The target is an MTH865 family protein from Euryarchaeota, possibly a single domain of it: MGNIEEELREQFFEAFSPATYPISNQMDLVPTLPNGMSTRFESGDFSMTVIELSMRLSDKQDFPYETVEDLIEDLIDGMKEKGII

The starting binder is a nanobody, numbered sequentially along its chain: QVQLQESGGGLVQAGGSLRLSCAASGSIDDDTFLTWYRQAPGKQREWVATMDDDGKTLYASSVEGRFTLSRDNAKNTVYLQMNSLKPEDTAVYYCNLSQPPTDYWGQGTQVTVSS

Folding the sequences together gives this model.
């Protein structure tokens, strides 16, 4: 059934789209996240918080991001490059 | 399995300091994050700070500059040094060891900051 990438993209959009863009660092997301940096994304066996993702992907993010779509694409690409997904 | 033991909580006056400890019974590997959370009565649990297996740290803005994570690998223990404490820091502090998708939690240690 559902692709883990597709499920995560949906969750990322819901969580990150309310932020005010452009964002210049991960802390710009916190005011609008459901549980701040503890906001958790899950699909099947995958389970990671915003802080866990930001720490694992710190060398793969290229702030600033002008749109939520740009953020999500880099996030997904970084996760694939690190083998997270 | 991993087991976590928090210690170091207590009652302290505003402006004071405490050092919390989180001792782990297992080894920390490449996919491990150690995180401190806190929860005040009637509020949702709040992230405080995280250290990864490389020793990188990240802090909530409310505590940055006042709280410092450190690690003693010989004792398999992570410390949270809390300085310039405020009444708003009053909470039960929990350590969490995350080896995604598995999480391990300590029992919590109370920190009370009086004015």

The site includes helical target residues I51, E52, S54, M55 and R56, strand residues R40, E42 and F46 to T49, and nearby loops. The nanobody meets it with all three binding loops (CDR1 to CDR3) and framework residue W47. All structures and binding outcomes here are computed rather than measured. Each trial edits the running best, which changes only when a variant improves on it.

The binder's L58, in CDR2, rests against target Q26. Would you expect L58M to loosen the binder's hold?

Result: No, the predicted hold is about the same, and the starting design stays. Methionine lies against target M55 instead, and binder K56 gains a hydrogen bond to that residue's backbone. One flexible nonpolar contact may simply replace what leucine offers.

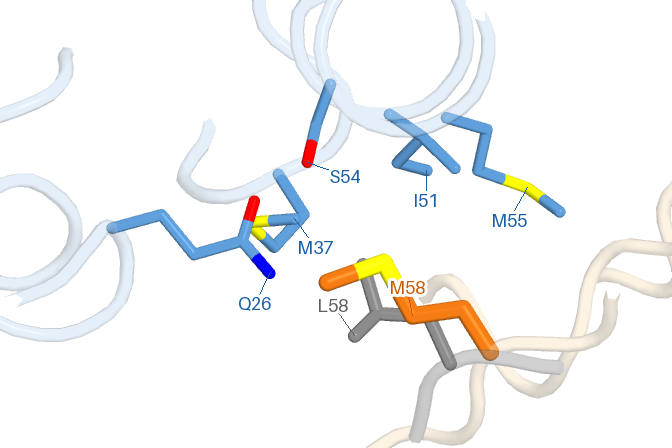
L58M near target Q26 and M55, with the old side chain gray, the new one orange and target residues blue. Here and below, any dashes link polar atoms that lie close in one sampled model; some don't hold up in repeat predictions, and the text doesn't count them.

In CDR1, F33 lies against E52, M55 and R56 of the target helix. If F33W were the only difference from the running best, would binding remain the same?

Result: No, it is predicted to decrease. The model cannot place this variant reliably, so its contacts are unknown. Tryptophan's double ring may be too large here.

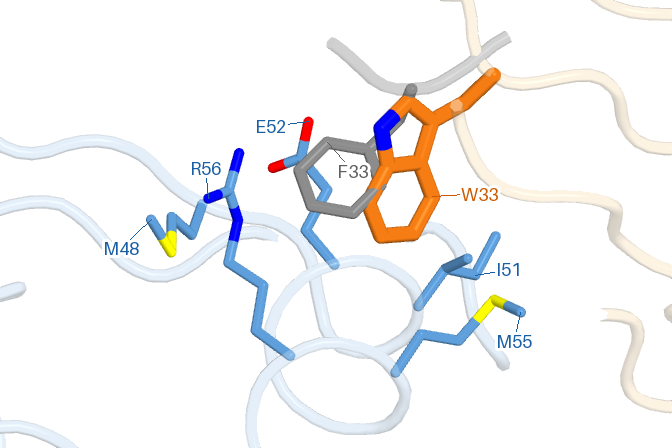
F33W with target E52, M55 and R56.

F33Y/T35Q changes the same ring along with CDR1's T35, which only grazes target I51. Does this variant bind less or more avidly than the running best?

Result: Less avidly, by prediction, and its position is uncertain. Both edits add polar bulk near nonpolar helix residues, but either could be responsible.

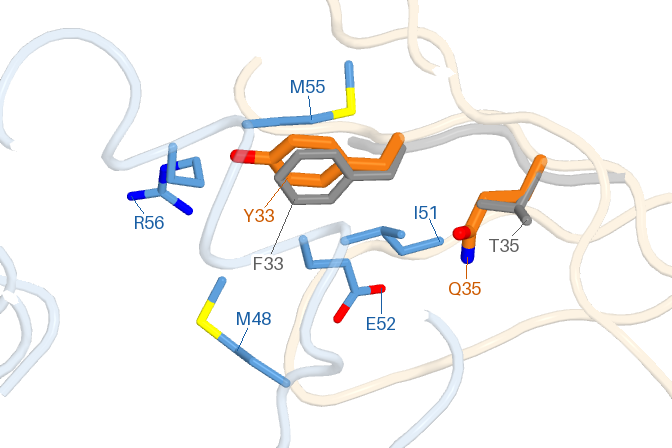
F33Y/T35Q laid onto the earlier design's pose, near target I51, E52, M55 and R56.

CDR2's T50 sits against target I51 and M55. Does T50N compromise recognition?

Result: Yes, predicted recognition suffers, and no dependable arrangement emerges. Threonine has a methyl group to offer these greasy side chains, while asparagine's amide probably finds no partner there.

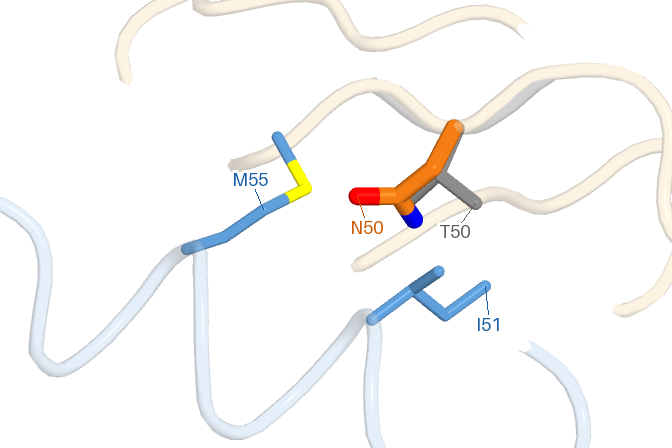
T50N laid onto the earlier design's pose, beside target I51 and M55.

In CDR3, P100 contacts target M48. Would you expect P100N to loosen the hold?

Result: No, the modelled hold tightens, and P100N joins the running best. Asparagine keeps the M48 contact and hydrogen-bonds to the backbone of target S47. An exposed strand backbone offers polar partners that proline's side chain cannot use, which likely explains the gain.

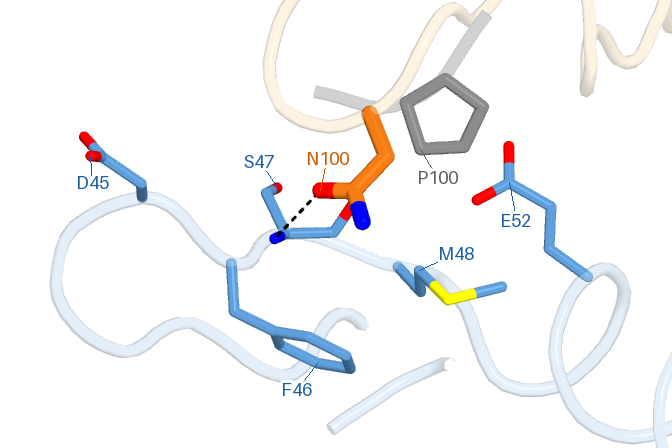
P100N beside target F46, S47 and M48.

The binder's D31, in CDR1, forms a salt bridge with target R56. With D31Y as the only difference, would binding remain the same?

Result: No, it is expected to decrease. The pose is unreliable, but a neutral tyrosine cannot preserve the charge pairing, a plausible cause.

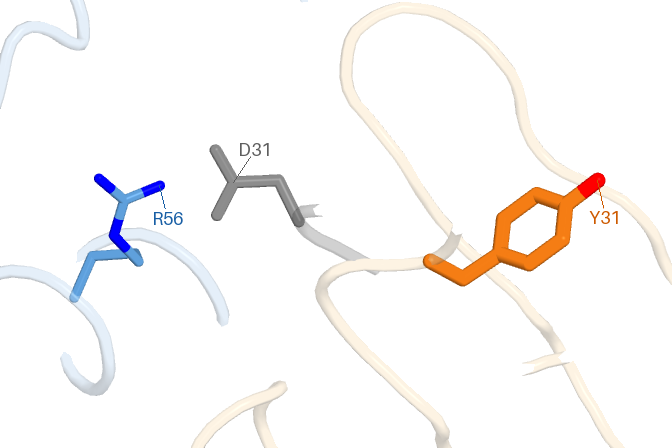
D31Y laid onto the earlier design's pose, near target R56.

The binder's F33 now touches target M48 as well as E52, M55 and R56. Does the F33G variant bind less or more avidly than the running best?

Result: Far less avidly in the prediction, with no settled placement. Glycine removes the whole side chain, probably leaving a gap against the helix and making the loop floppier.

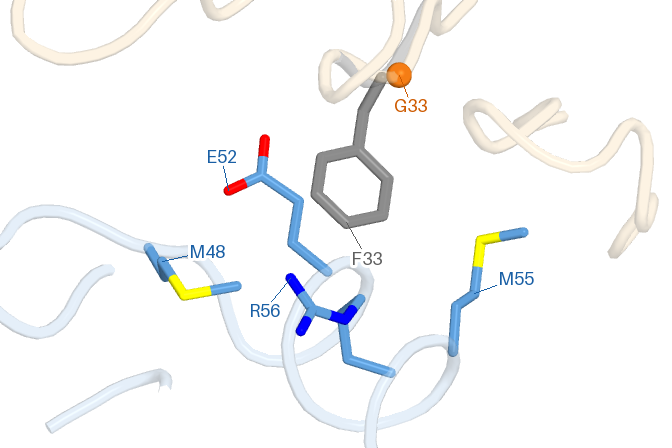
F33G laid onto the earlier design's pose, facing target M48, E52, M55 and R56.

The binder's N100 holds the backbone of target S47 and leans on M48. Does N100T compromise recognition?

Result: Yes, computed recognition weakens, and the contacts cannot be trusted. Threonine is polar too, but its shorter, branched side chain may not reach the backbone as the amide does.

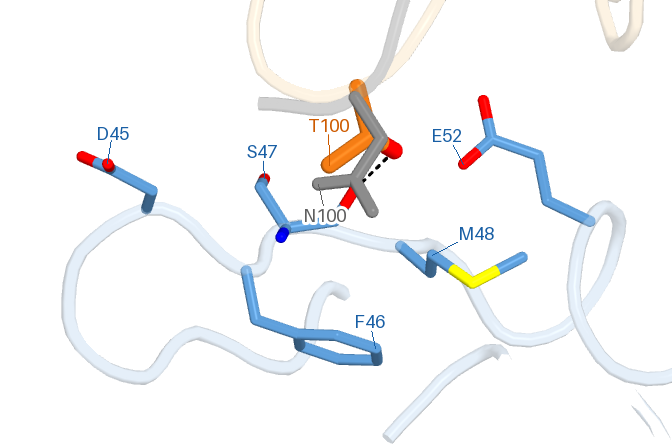
N100T near target S47 and M48.

CDR3's D103 makes a salt bridge with target R40. Would you expect D103Y to loosen the hold?

Result: No, the hold is predicted to tighten, and D103Y is carried forward alongside P100N. Tyrosine lies against R40. An aromatic face suits arginine's flat, charged end, and may be worth more than an exposed salt bridge. Removing a negative charge near the target's acidic residues could also help.

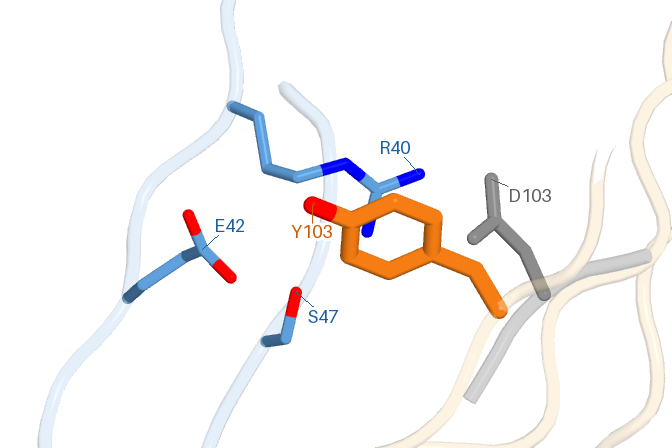
D103Y with target R40, E42 and S47.

The binder's N100 now nestles against target F46 and M48 while bonding to the S47 backbone. If N100F were the only change, would binding remain the same?

Result: No, predicted binding falls sharply, and the model finds no convincing fit. Despite the nonpolar neighbours, phenylalanine may be too bulky, and its ring cannot supply the hydrogen bond.

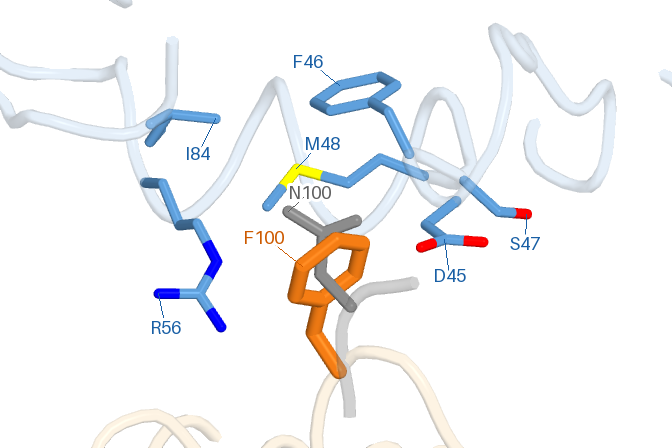
N100F among target F46, S47 and M48.

The binder's Y103 rests on target R40. Does the Y103A variant bind less or more avidly than the running best?

Result: Less avidly, as modelled. Alanine scarcely reaches R40, suggesting that the ring itself contributes and that a neutral residue alone is not enough.

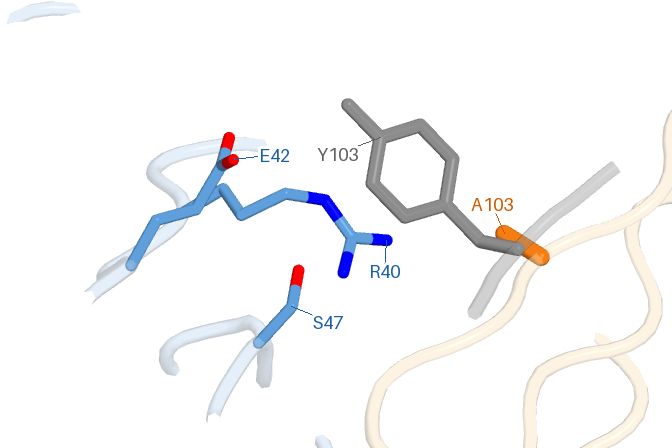
Y103A near target R40.

T50D/N100D alters both the binder's contact with target I51 and M55 and its contact with F46, S47 and M48. Does the pair compromise recognition?

Result: Yes, predicted recognition is badly compromised, and the pose is doubtful. Both edits put negative charge against nonpolar surfaces, and aspartate lacks asparagine's hydrogen-bond donor. Their separate costs are unknown.

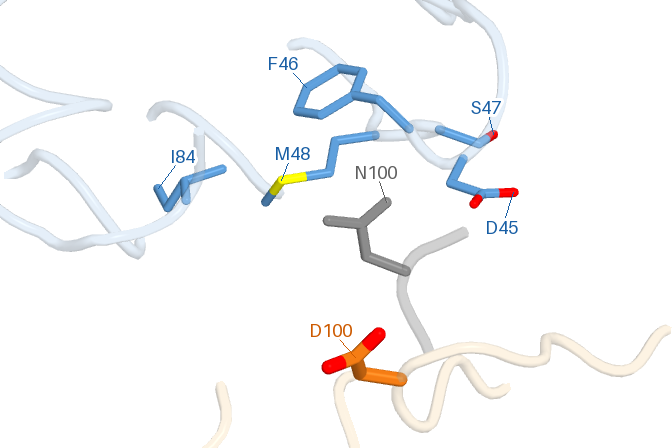
N100D from the double variant, laid onto the earlier design's pose near target F46, S47 and M48.

D31W/Y103Q replaces the binder's salt bridge to target R56 and its ring against R40. Would you expect this to loosen the hold?

Result: Yes, the computed hold loosens. W31 makes no lasting contact, while Q103 hydrogen-bonds to R40. That bond apparently does not make up for the losses, though the blame cannot be divided between the edits.

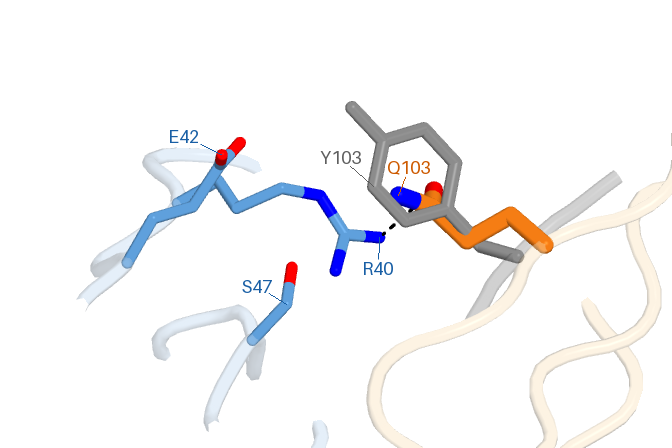
Y103Q from the double variant, beside target R40.

The binder's F33 still spans target M48, E52, M55 and R56. If F33Y were the only difference, would binding remain the same?

Result: No, a large decrease is predicted, with no trustworthy placement. Here one added hydroxyl is enough. Together with the tryptophan and glycine variants, this suggests a snug space that needs filling but has little room for extra atoms.

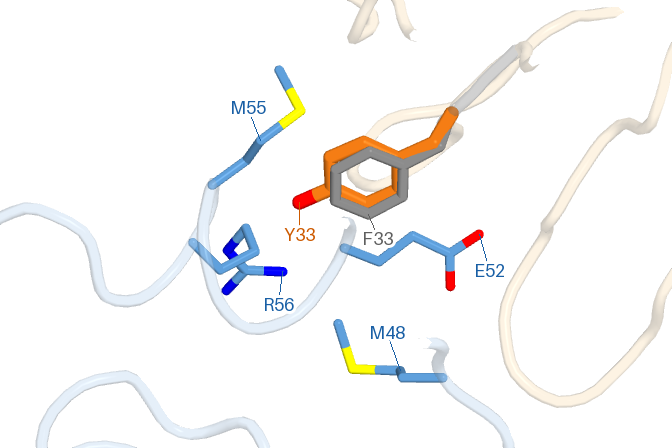
F33Y laid onto the earlier design's pose, against target M48, E52, M55 and R56.

Y103R replaces the CDR3 ring that lies on target R40. Does this variant bind less or more avidly than the running best?

Result: Far less avidly, according to the model. Arginine still touches R40 and hydrogen-bonds to target S47, but it brings two positive charges together, and binder P101 loses contact with target F46. Repulsion probably outweighs the new bond.

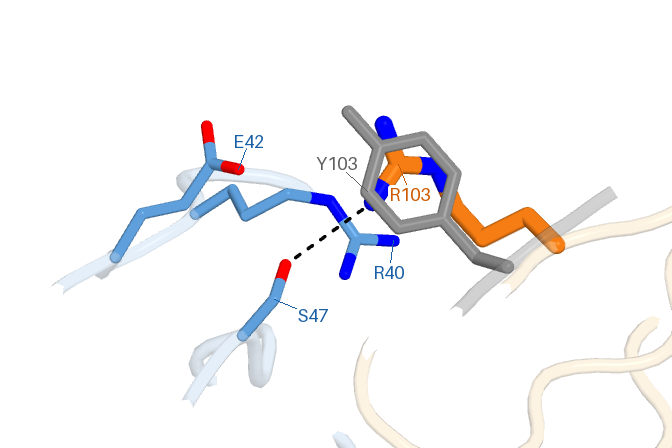
Y103R with target R40 and S47.

D31H/T57H changes the binder's acidic partner for target R56, plus a CDR2 threonine that just brushes M55. Does it compromise recognition?

Result: Yes, recognition is predicted to decline. H31 touches R56 without a salt bridge, and H57 remains marginal. The lost charge pair would fit the other D31 variants, although T57H is not tested alone.

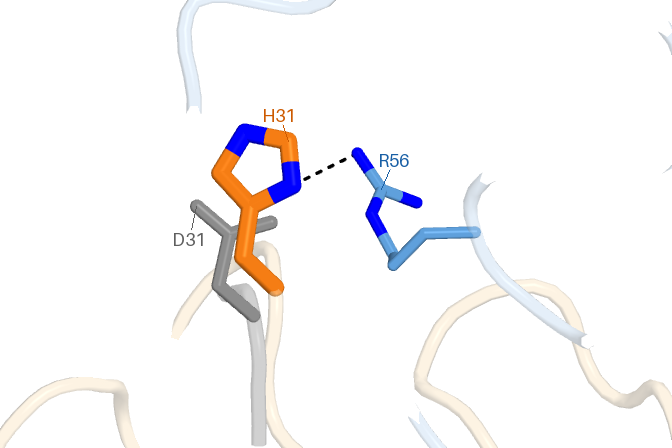
D31H from the double variant, beside target R56.

CDR1's T32 has no persistent target contact, and CDR2's L58 now lies against target I51 and M55. Would you expect T32Y/L58M to loosen the hold?

Result: No, the predicted hold tightens, and both edits enter the running best. Y32 only skims target R56 and M58 rests on M55, but binder D52 and D53 both gain salt bridges to R56. The benefit may be indirect, through loops settling around that arginine. L58M alone makes little difference in the starting design, but neither edit is isolated in this one.

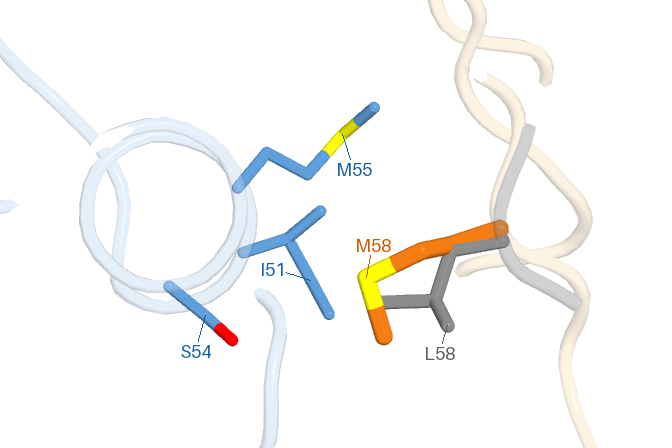
L58M from the double variant, near target I51, S54 and M55.

CDR3's P101 sits against target D45 and F46. With P101N as the only difference, would binding remain the same?

Result: No, it is predicted to drop steeply. N101 hydrogen-bonds to the backbone of target S47, but the binder shifts, and N100 loses its own bond there and its contacts with F46 and M48. Proline's rigidity probably keeps its neighbour in position.

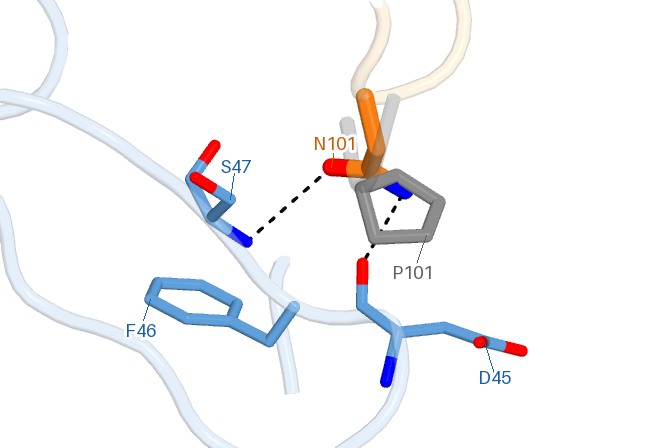
P101N beside target D45, F46 and S47.

The overall best design carries T32Y/L58M/P100N/D103Y: QVQLQESGGGLVQAGGSLRLSCAASGSIDDDYFLTWYRQAPGKQREWVATMDDDGKTMYASSVEGRFTLSRDNAKNTVYLQMNSLKPEDTAVYYCNLSQNPTYYWGQGTQVTVSS

Its predicted binding is far better than the starting design's, although the modelled interface is only moderately certain.

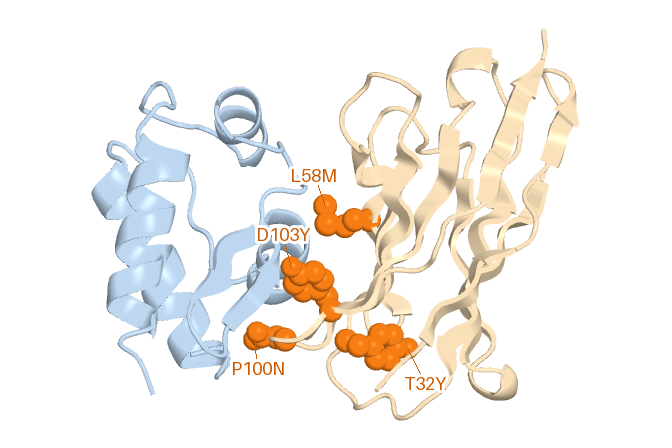
The final complex, with the target pale blue, the binder pale orange and side chains that differ from the start as orange spheres.

On the target helix, the predictions favor close nonpolar contact around I51 and M55. That means phenylalanine at binder position 33 and threonine at 50, accompanied by M58 and the untested W47. They also favor acidic partners for target R56: D31, joined in the best design by D52 and D53, with Y32 nearby. Binder S98 hydrogen-bonds to target E52, though its contribution is untested.

Along the target strands, the predictions favor asparagine at binder position 100 to bond with the S47 backbone, proline at 101 against D45 and F46, and tyrosine at 103 against R40. They disfavor resizing the ring at 33, putting an amide at 50, giving up the charge at 31, crowding position 100 or facing R40 with another positive charge. A new hydrogen bond is unlikely to help if it comes with repulsion or displaces contacts that already fit.